Side-chain substitutions in a minibinder against bacterial inosine-5'-monophosphate dehydrogenase

An arginine, charged between a valine and a nearby leucine, marked the edge of a largely nonpolar helical site on the target, bacterial inosine-5'-monophosphate dehydrogenase. Variants of a 63-residue minibinder were compared at this site, each carrying one substitution in the running best. Whether binding rose or fell was predicted by computation, as were the structures, and none of it was measured.

Target sequence: MIAVREMIRKKGDEVWSVSSDATVFEALKLMSDKNAGAVLVINDGKVAGILSERDCIRRLDLQGRASRETKVAEIMTTKVLYVESSQSLDECVAIMIDKNIRHLPVYEEGKLIGIISVRDALKEMVDYQKFMISQLEHYITGGGR

Starting binder: PLSDEERQASIARFRAFIDLWDNNGGYDPDDPDDRAQLAAARELVARLERNENAEVLAMPPPQ

That arginine, target R119, formed a salt bridge with D34 of the starting binder. The binder's first helix laid F17, L20 and W21 across a patch that included target I97, V118 and L122, while its second helix ran past target K123, V126 and Q129.

Round 1 substituted L to I at position 44, in the second helix, where the leucine rested on target V126 and Q129. Against the starting design, the isoleucine likely won on predicted binding, and it was carried forward. It touched the same residues, but the pose shifted: binder V56 reached target M132 and binder L57 reached target Q129, while binder F14 kept only target M125. The branched side chain may have helped by reseating the binder.

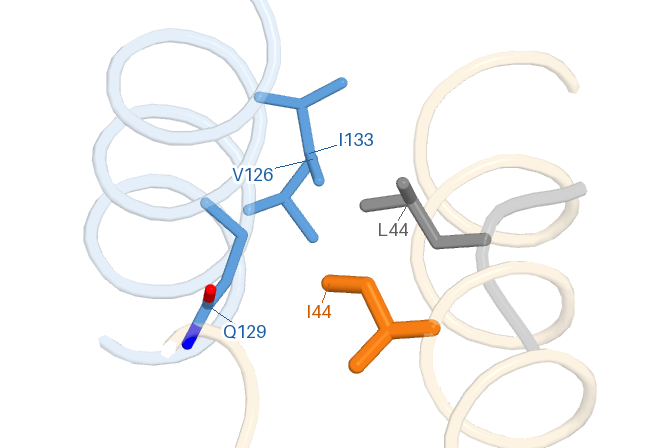
L to I at position 44, with the old side chain in gray, the new one in orange, and target V126, Q129 and I133 in blue. Dashes in these pictures mark polar contacts in a single prediction; the text follows the consensus of the predictions, so the two can differ.

Round 2 changed F to W at position 14, the first-helix residue now touching target M125 alone. After this substitution, the predicted affinity was much higher, and the variant became the running best. The tryptophan spanned target M125, V126 and Q129, so its larger ring probably covered surface the phenylalanine no longer reached. Binder R13 also gained contact with target I97 and a salt bridge to target D98.

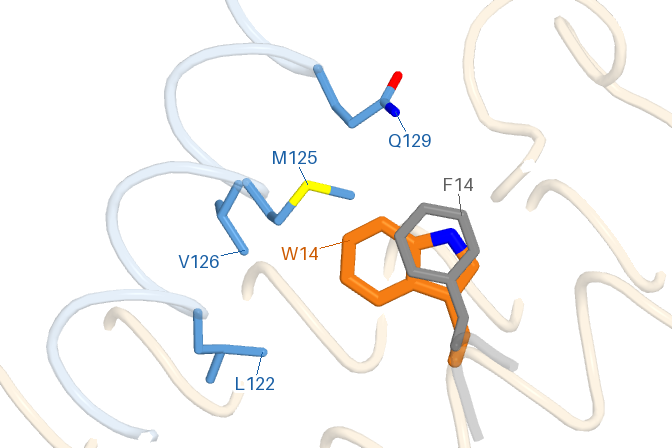
F to W at position 14, beside target L122, M125, V126 and Q129.

Round 3 tried F to Y at position 17, where the first-helix phenylalanine nestled among target V93, I97, V118, A121, L122 and M125. The variant was predicted to perform far worse than the running best. Of those partners, the tyrosine kept only V93, I97 and L122. Its hydroxyl was probably hard to accommodate in such a nonpolar hollow.

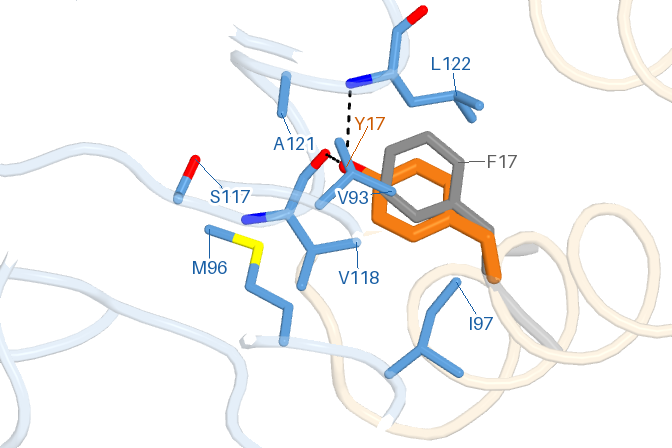
F to Y at position 17, among target V93, I97, V118, A121 and L122.

Round 4 made R to L at position 47, a second-helix residue that only grazed target I133 and E137. With leucine, the binder's modelled hold loosened. The new side chain brushed target I133 alone. The arginine may have offered a weak attraction to the glutamate that leucine could not replace.

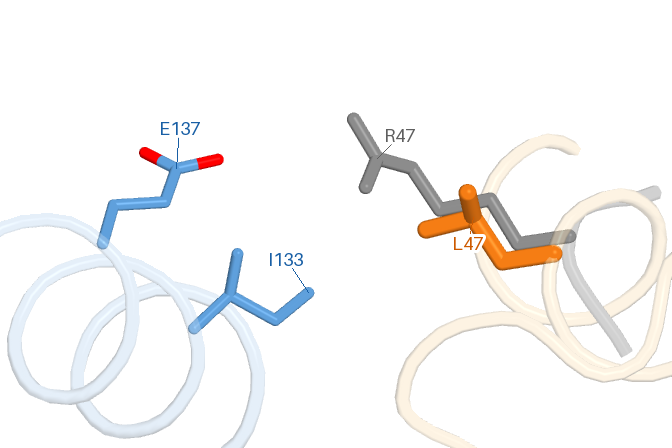
R to L at position 47, near target I133 and E137.

Round 5 substituted D to S at position 34, the second-helix aspartate paired with target R119. Against the running best, serine likely lost on predicted binding. It made no lasting contact with the target, and losing the salt bridge was the simplest explanation.

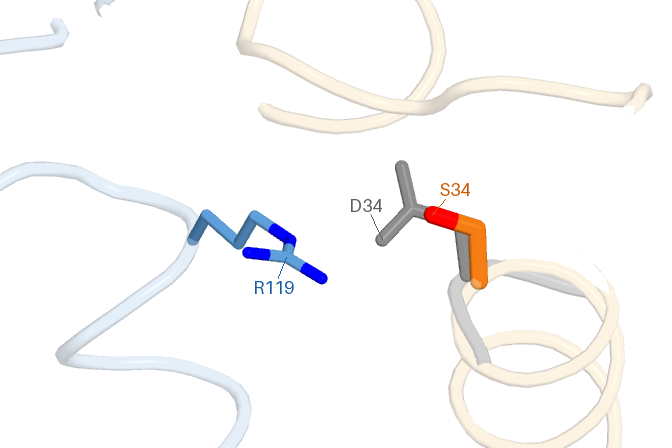
D to S at position 34, beside target R119.

Round 6 changed L to D at position 57, in the binder's tail loop, where the leucine lay against target Q129 and I133. Afterward, the computed affinity was lower. The aspartate hydrogen-bonded to Q129 but left I133, and binder V56 lost its backbone hydrogen bond to Q129. The new polar contact apparently did not repay the lost nonpolar packing.

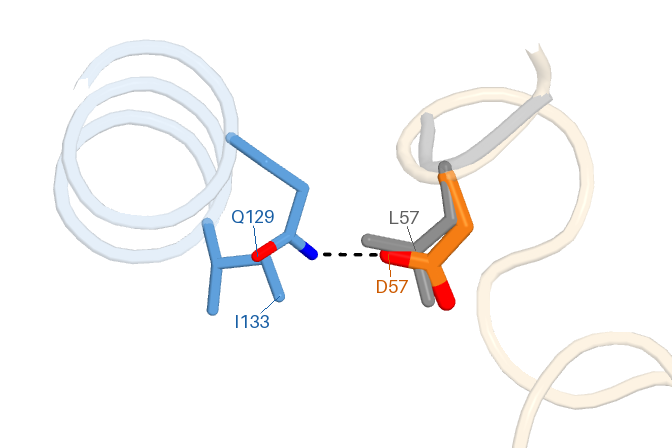
L to D at position 57, with target Q129 and I133.

Round 7 tried N to W at position 24, in the loop between the helices, where the asparagine leaned on target R54. In the prediction, this variant performed worse than the running best. The tryptophan touched target E53, R54 and I57, a wider footprint that did not explain the loss.

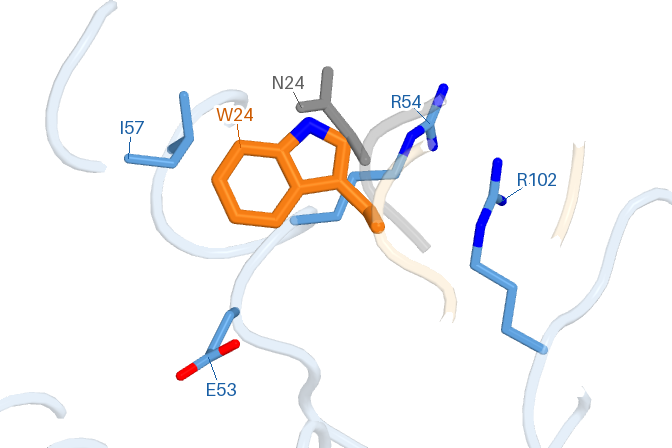
N to W at position 24, near target E53, R54, I57 and R102.

Round 8 made M to R at position 59, a tail residue resting on target V93, I97 and M125. With arginine, the predicted hold on the target weakened. The side chain left that patch and only skimmed target Q129, probably because a charged group suited the greasy surface poorly.

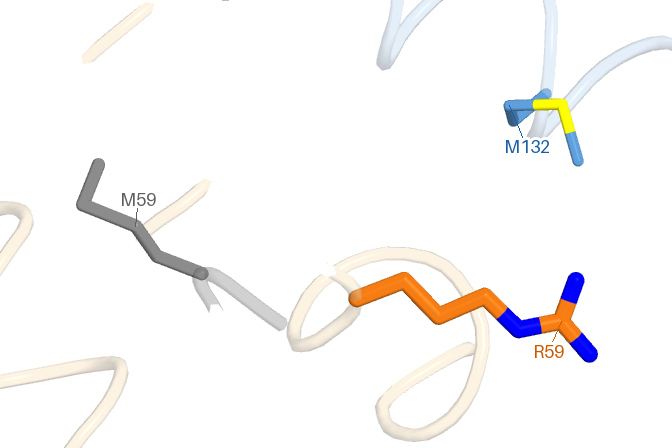
M to R at position 59, with the old binder laid onto the new pose, near target M132.

Round 9 substituted L to F at position 20. This first-helix leucine contacted target M96, I97, N100, R102 and V118, with a backbone hydrogen bond to R102. Against the running best, phenylalanine likely lost on computed binding. It kept the neighbors but not the hydrogen bond, and binder R13 and F17 both came off target I97. The ring may have been too bulky for the helix to sit closely.

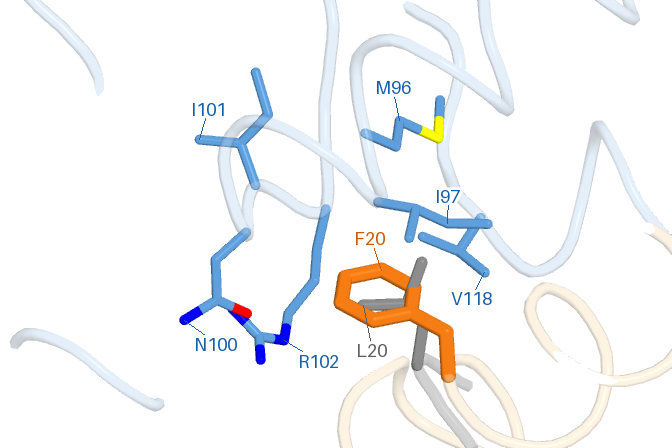
L to F at position 20, among target M96, I97, N100, R102 and V118.

Round 10 changed A to L at position 41, where the second helix met target L122. After the substitution, the expected affinity was lower. The leucine added target V126, but binder W14 lost that same residue and binder R13 lost target I97 and D98. Extra bulk here seemed to displace existing contacts.

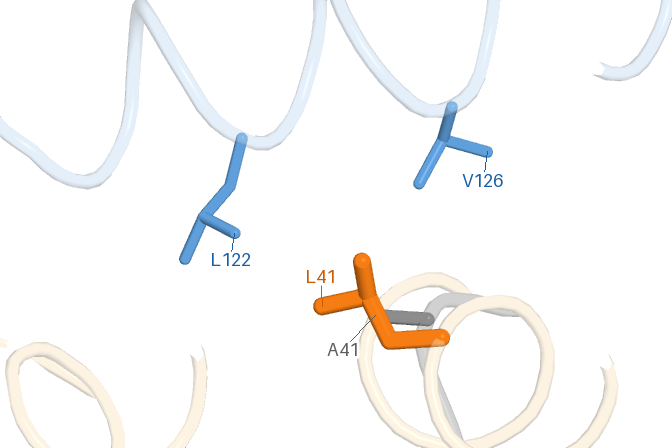
A to L at position 41, beside target L122 and V126.

Round 11 tried F to V at position 17, removing the ring from the hollow between target V93, V118 and their neighbors. The variant was predicted to perform on par with the running best. Valine reached only target I97, L122 and M125, but binder A16 and I18 picked up target I97 and L122 respectively, which may have compensated. The phenylalanine stayed.

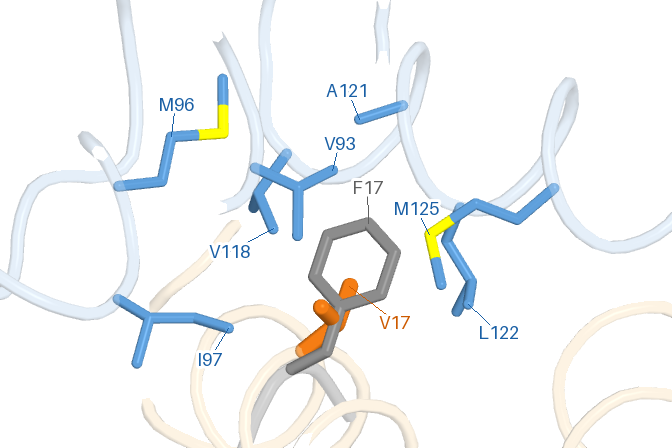
F to V at position 17, among target V93, I97, V118, L122 and M125.

Round 12 made M to F at position 59, the tail methionine on target V93, I97 and M125. With phenylalanine, the modelled hold loosened. The ring kept those partners and added target D90, so the contacts gave no clear cause. Together with the arginine result, this hinted that the spot suited a side chain both nonpolar and flexible.

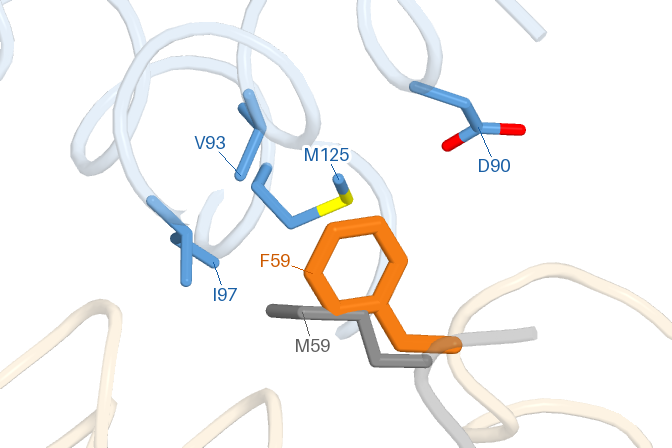
M to F at position 59, with target D90, V93, I97 and M125.

Round 13 substituted F to L at position 17, again in the nonpolar hollow around target A121 and L122. Against the running best, leucine likely tied on predicted binding and was not kept. It touched just target V93 and L122, while binder A16 gained target I97. Nonpolar character appeared to matter more here than an aromatic ring.

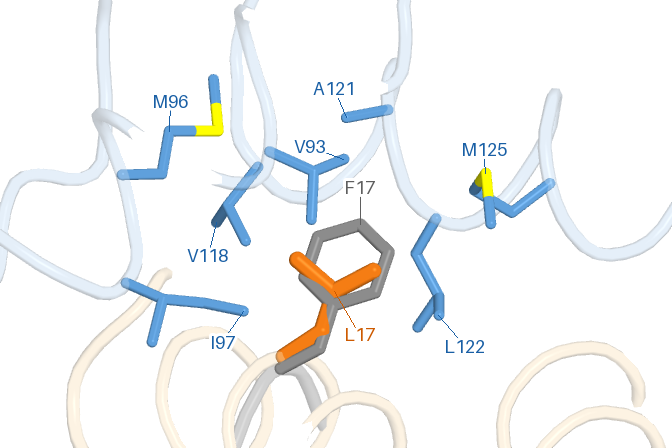
F to L at position 17, among target V93, I97, A121, L122 and M125.

Round 14 changed G to Y at position 26, a glycine in the connecting loop with a backbone hydrogen bond to target R119. Afterward, the predicted affinity was much lower. The tyrosine reached target G37, R102 and H103 and hydrogen-bonded to the histidine, but the bond to R119 disappeared, as did the one between binder N23 and target R102. Glycine may have allowed a loop shape that tyrosine could not adopt.

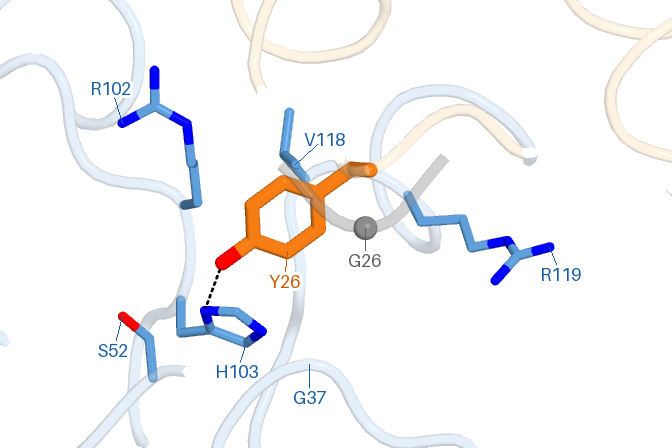
G to Y at position 26, near target G37, R102, H103 and R119.

Round 15 tried D to G at position 28, in the same loop, where the aspartate made only glancing contact with target R119. The variant was computed to perform far worse than the running best. Glycine had no stable target contact, binder R13 lost target I97 and D98, and binder W14 lost target V126. So faint an original contact hardly explained so large a drop; the aspartate perhaps steadied the loop or supplied useful charge near R119.

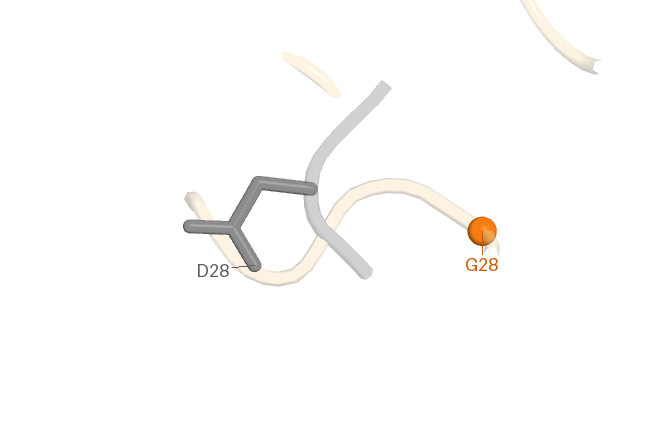
D to G at position 28, with the old binder laid onto the new pose and no target residue close enough to draw.

Round 16 made L to Q at position 57, the tail leucine on target Q129 and I133. With glutamine, the predicted hold slackened. It merely brushed target Q129 and L136, and binder M59 came off target I97. As with aspartate, a polar side chain seemed to anchor the tail less well.

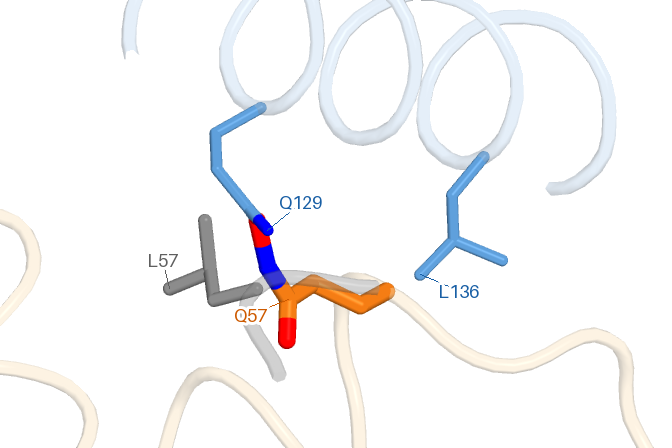
L to Q at position 57, with the old binder laid onto the new pose, near target Q129 and L136.

Round 17 substituted Q to L at position 37, where the second-helix glutamine lay against target K123 and V126. Against the running best, leucine likely won on predicted binding, and it was carried forward. It retained both partners and added target R119 and L122. Arginine and lysine have long hydrocarbon stems, which probably joined the target's leucine and valine in making a nonpolar seat.

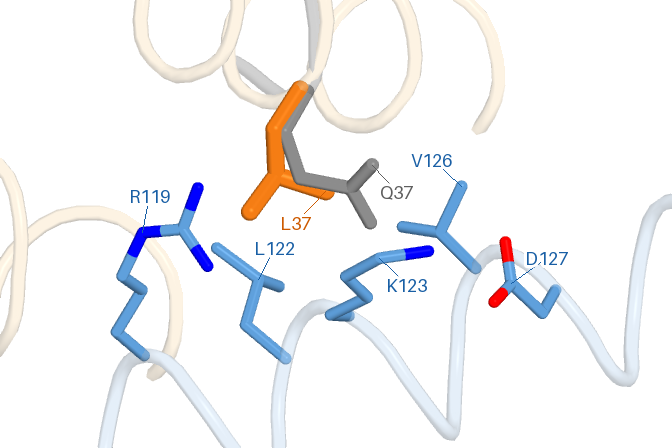
Q to L at position 37, among target R119, L122, K123 and V126.

Round 18 changed N to G at position 24, the loop asparagine touching target R54. After the substitution, the computed affinity was about the same, and asparagine was retained. Glycine made only faint contact with target R54 and R102, while binder N23 regained a backbone hydrogen bond to R102 that had lapsed in the previous round. The asparagine side chain probably contributed little.

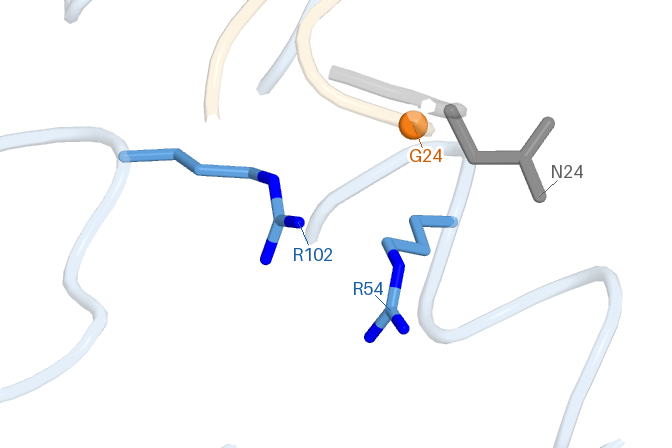
N to G at position 24, near target R54 and R102.

Round 19 repeated F to L at position 17, now with binder L37 present and the ring still in its hollow by target V118, A121 and M125. The variant was predicted to perform on par with the running best and was not adopted. Leucine again touched only target V93 and L122. Binder W14 gained target L122 and V126, and binder A16 gained target I97, possibly making up the difference.

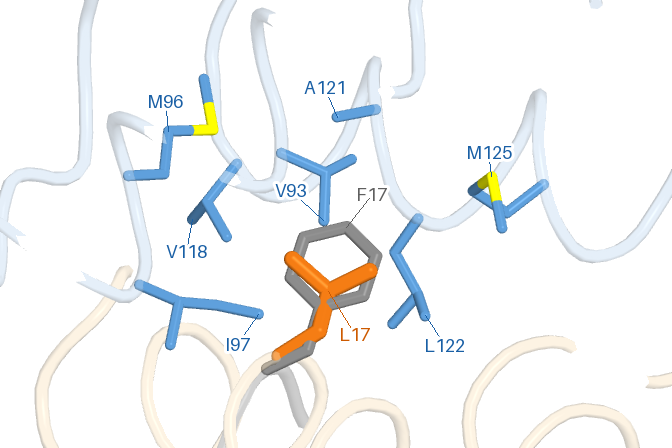
F to L at position 17, with target V93, I97, V118, L122 and M125.

The best design overall combined L to I at position 44, F to W at position 14 and Q to L at position 37. It was predicted to bind far better than the start, and its interface was modelled with confidence.

Final binder: PLSDEERQASIARWRAFIDLWDNNGGYDPDDPDDRALLAAAREIVARLERNENAEVLAMPPPQ

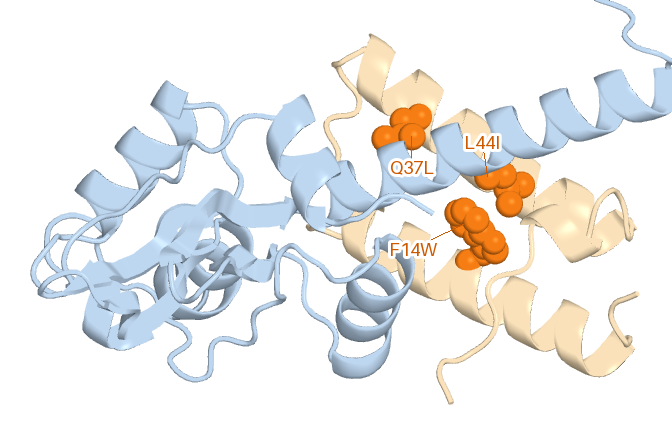
The whole final complex, with the target in pale blue, the binder in pale orange and the side chains that differ from the start as orange spheres.

The predictions favored a nonpolar binder face with carefully sized side chains. On the first helix, that meant tryptophan at 14 against target M125 and Q129, leucine at 20 by target M96 and R102, and a nonpolar residue at 17, where phenylalanine, leucine and valine fared alike. Binder W21 covered target V118, R119 and L122 but was never varied. On the second helix, they favored leucine at 37, a small alanine at 41 and isoleucine at 44, along the target stretch from R119 to Q129. In the tail, they favored leucine at 57 and methionine at 59.

Around that face, the predictions favored keeping binder G26, D28 and D34 near target R119, and binder R47 near target E137, while position 24 accepted asparagine or glycine. They disfavored a hydroxyl at 17, polar or charged replacements at 57 and 59, and bulkier side chains at 20, 24, 26, 41 and 59. Several of those larger residues touched more of the target and still lowered predicted binding, so added contact alone was a poor guide.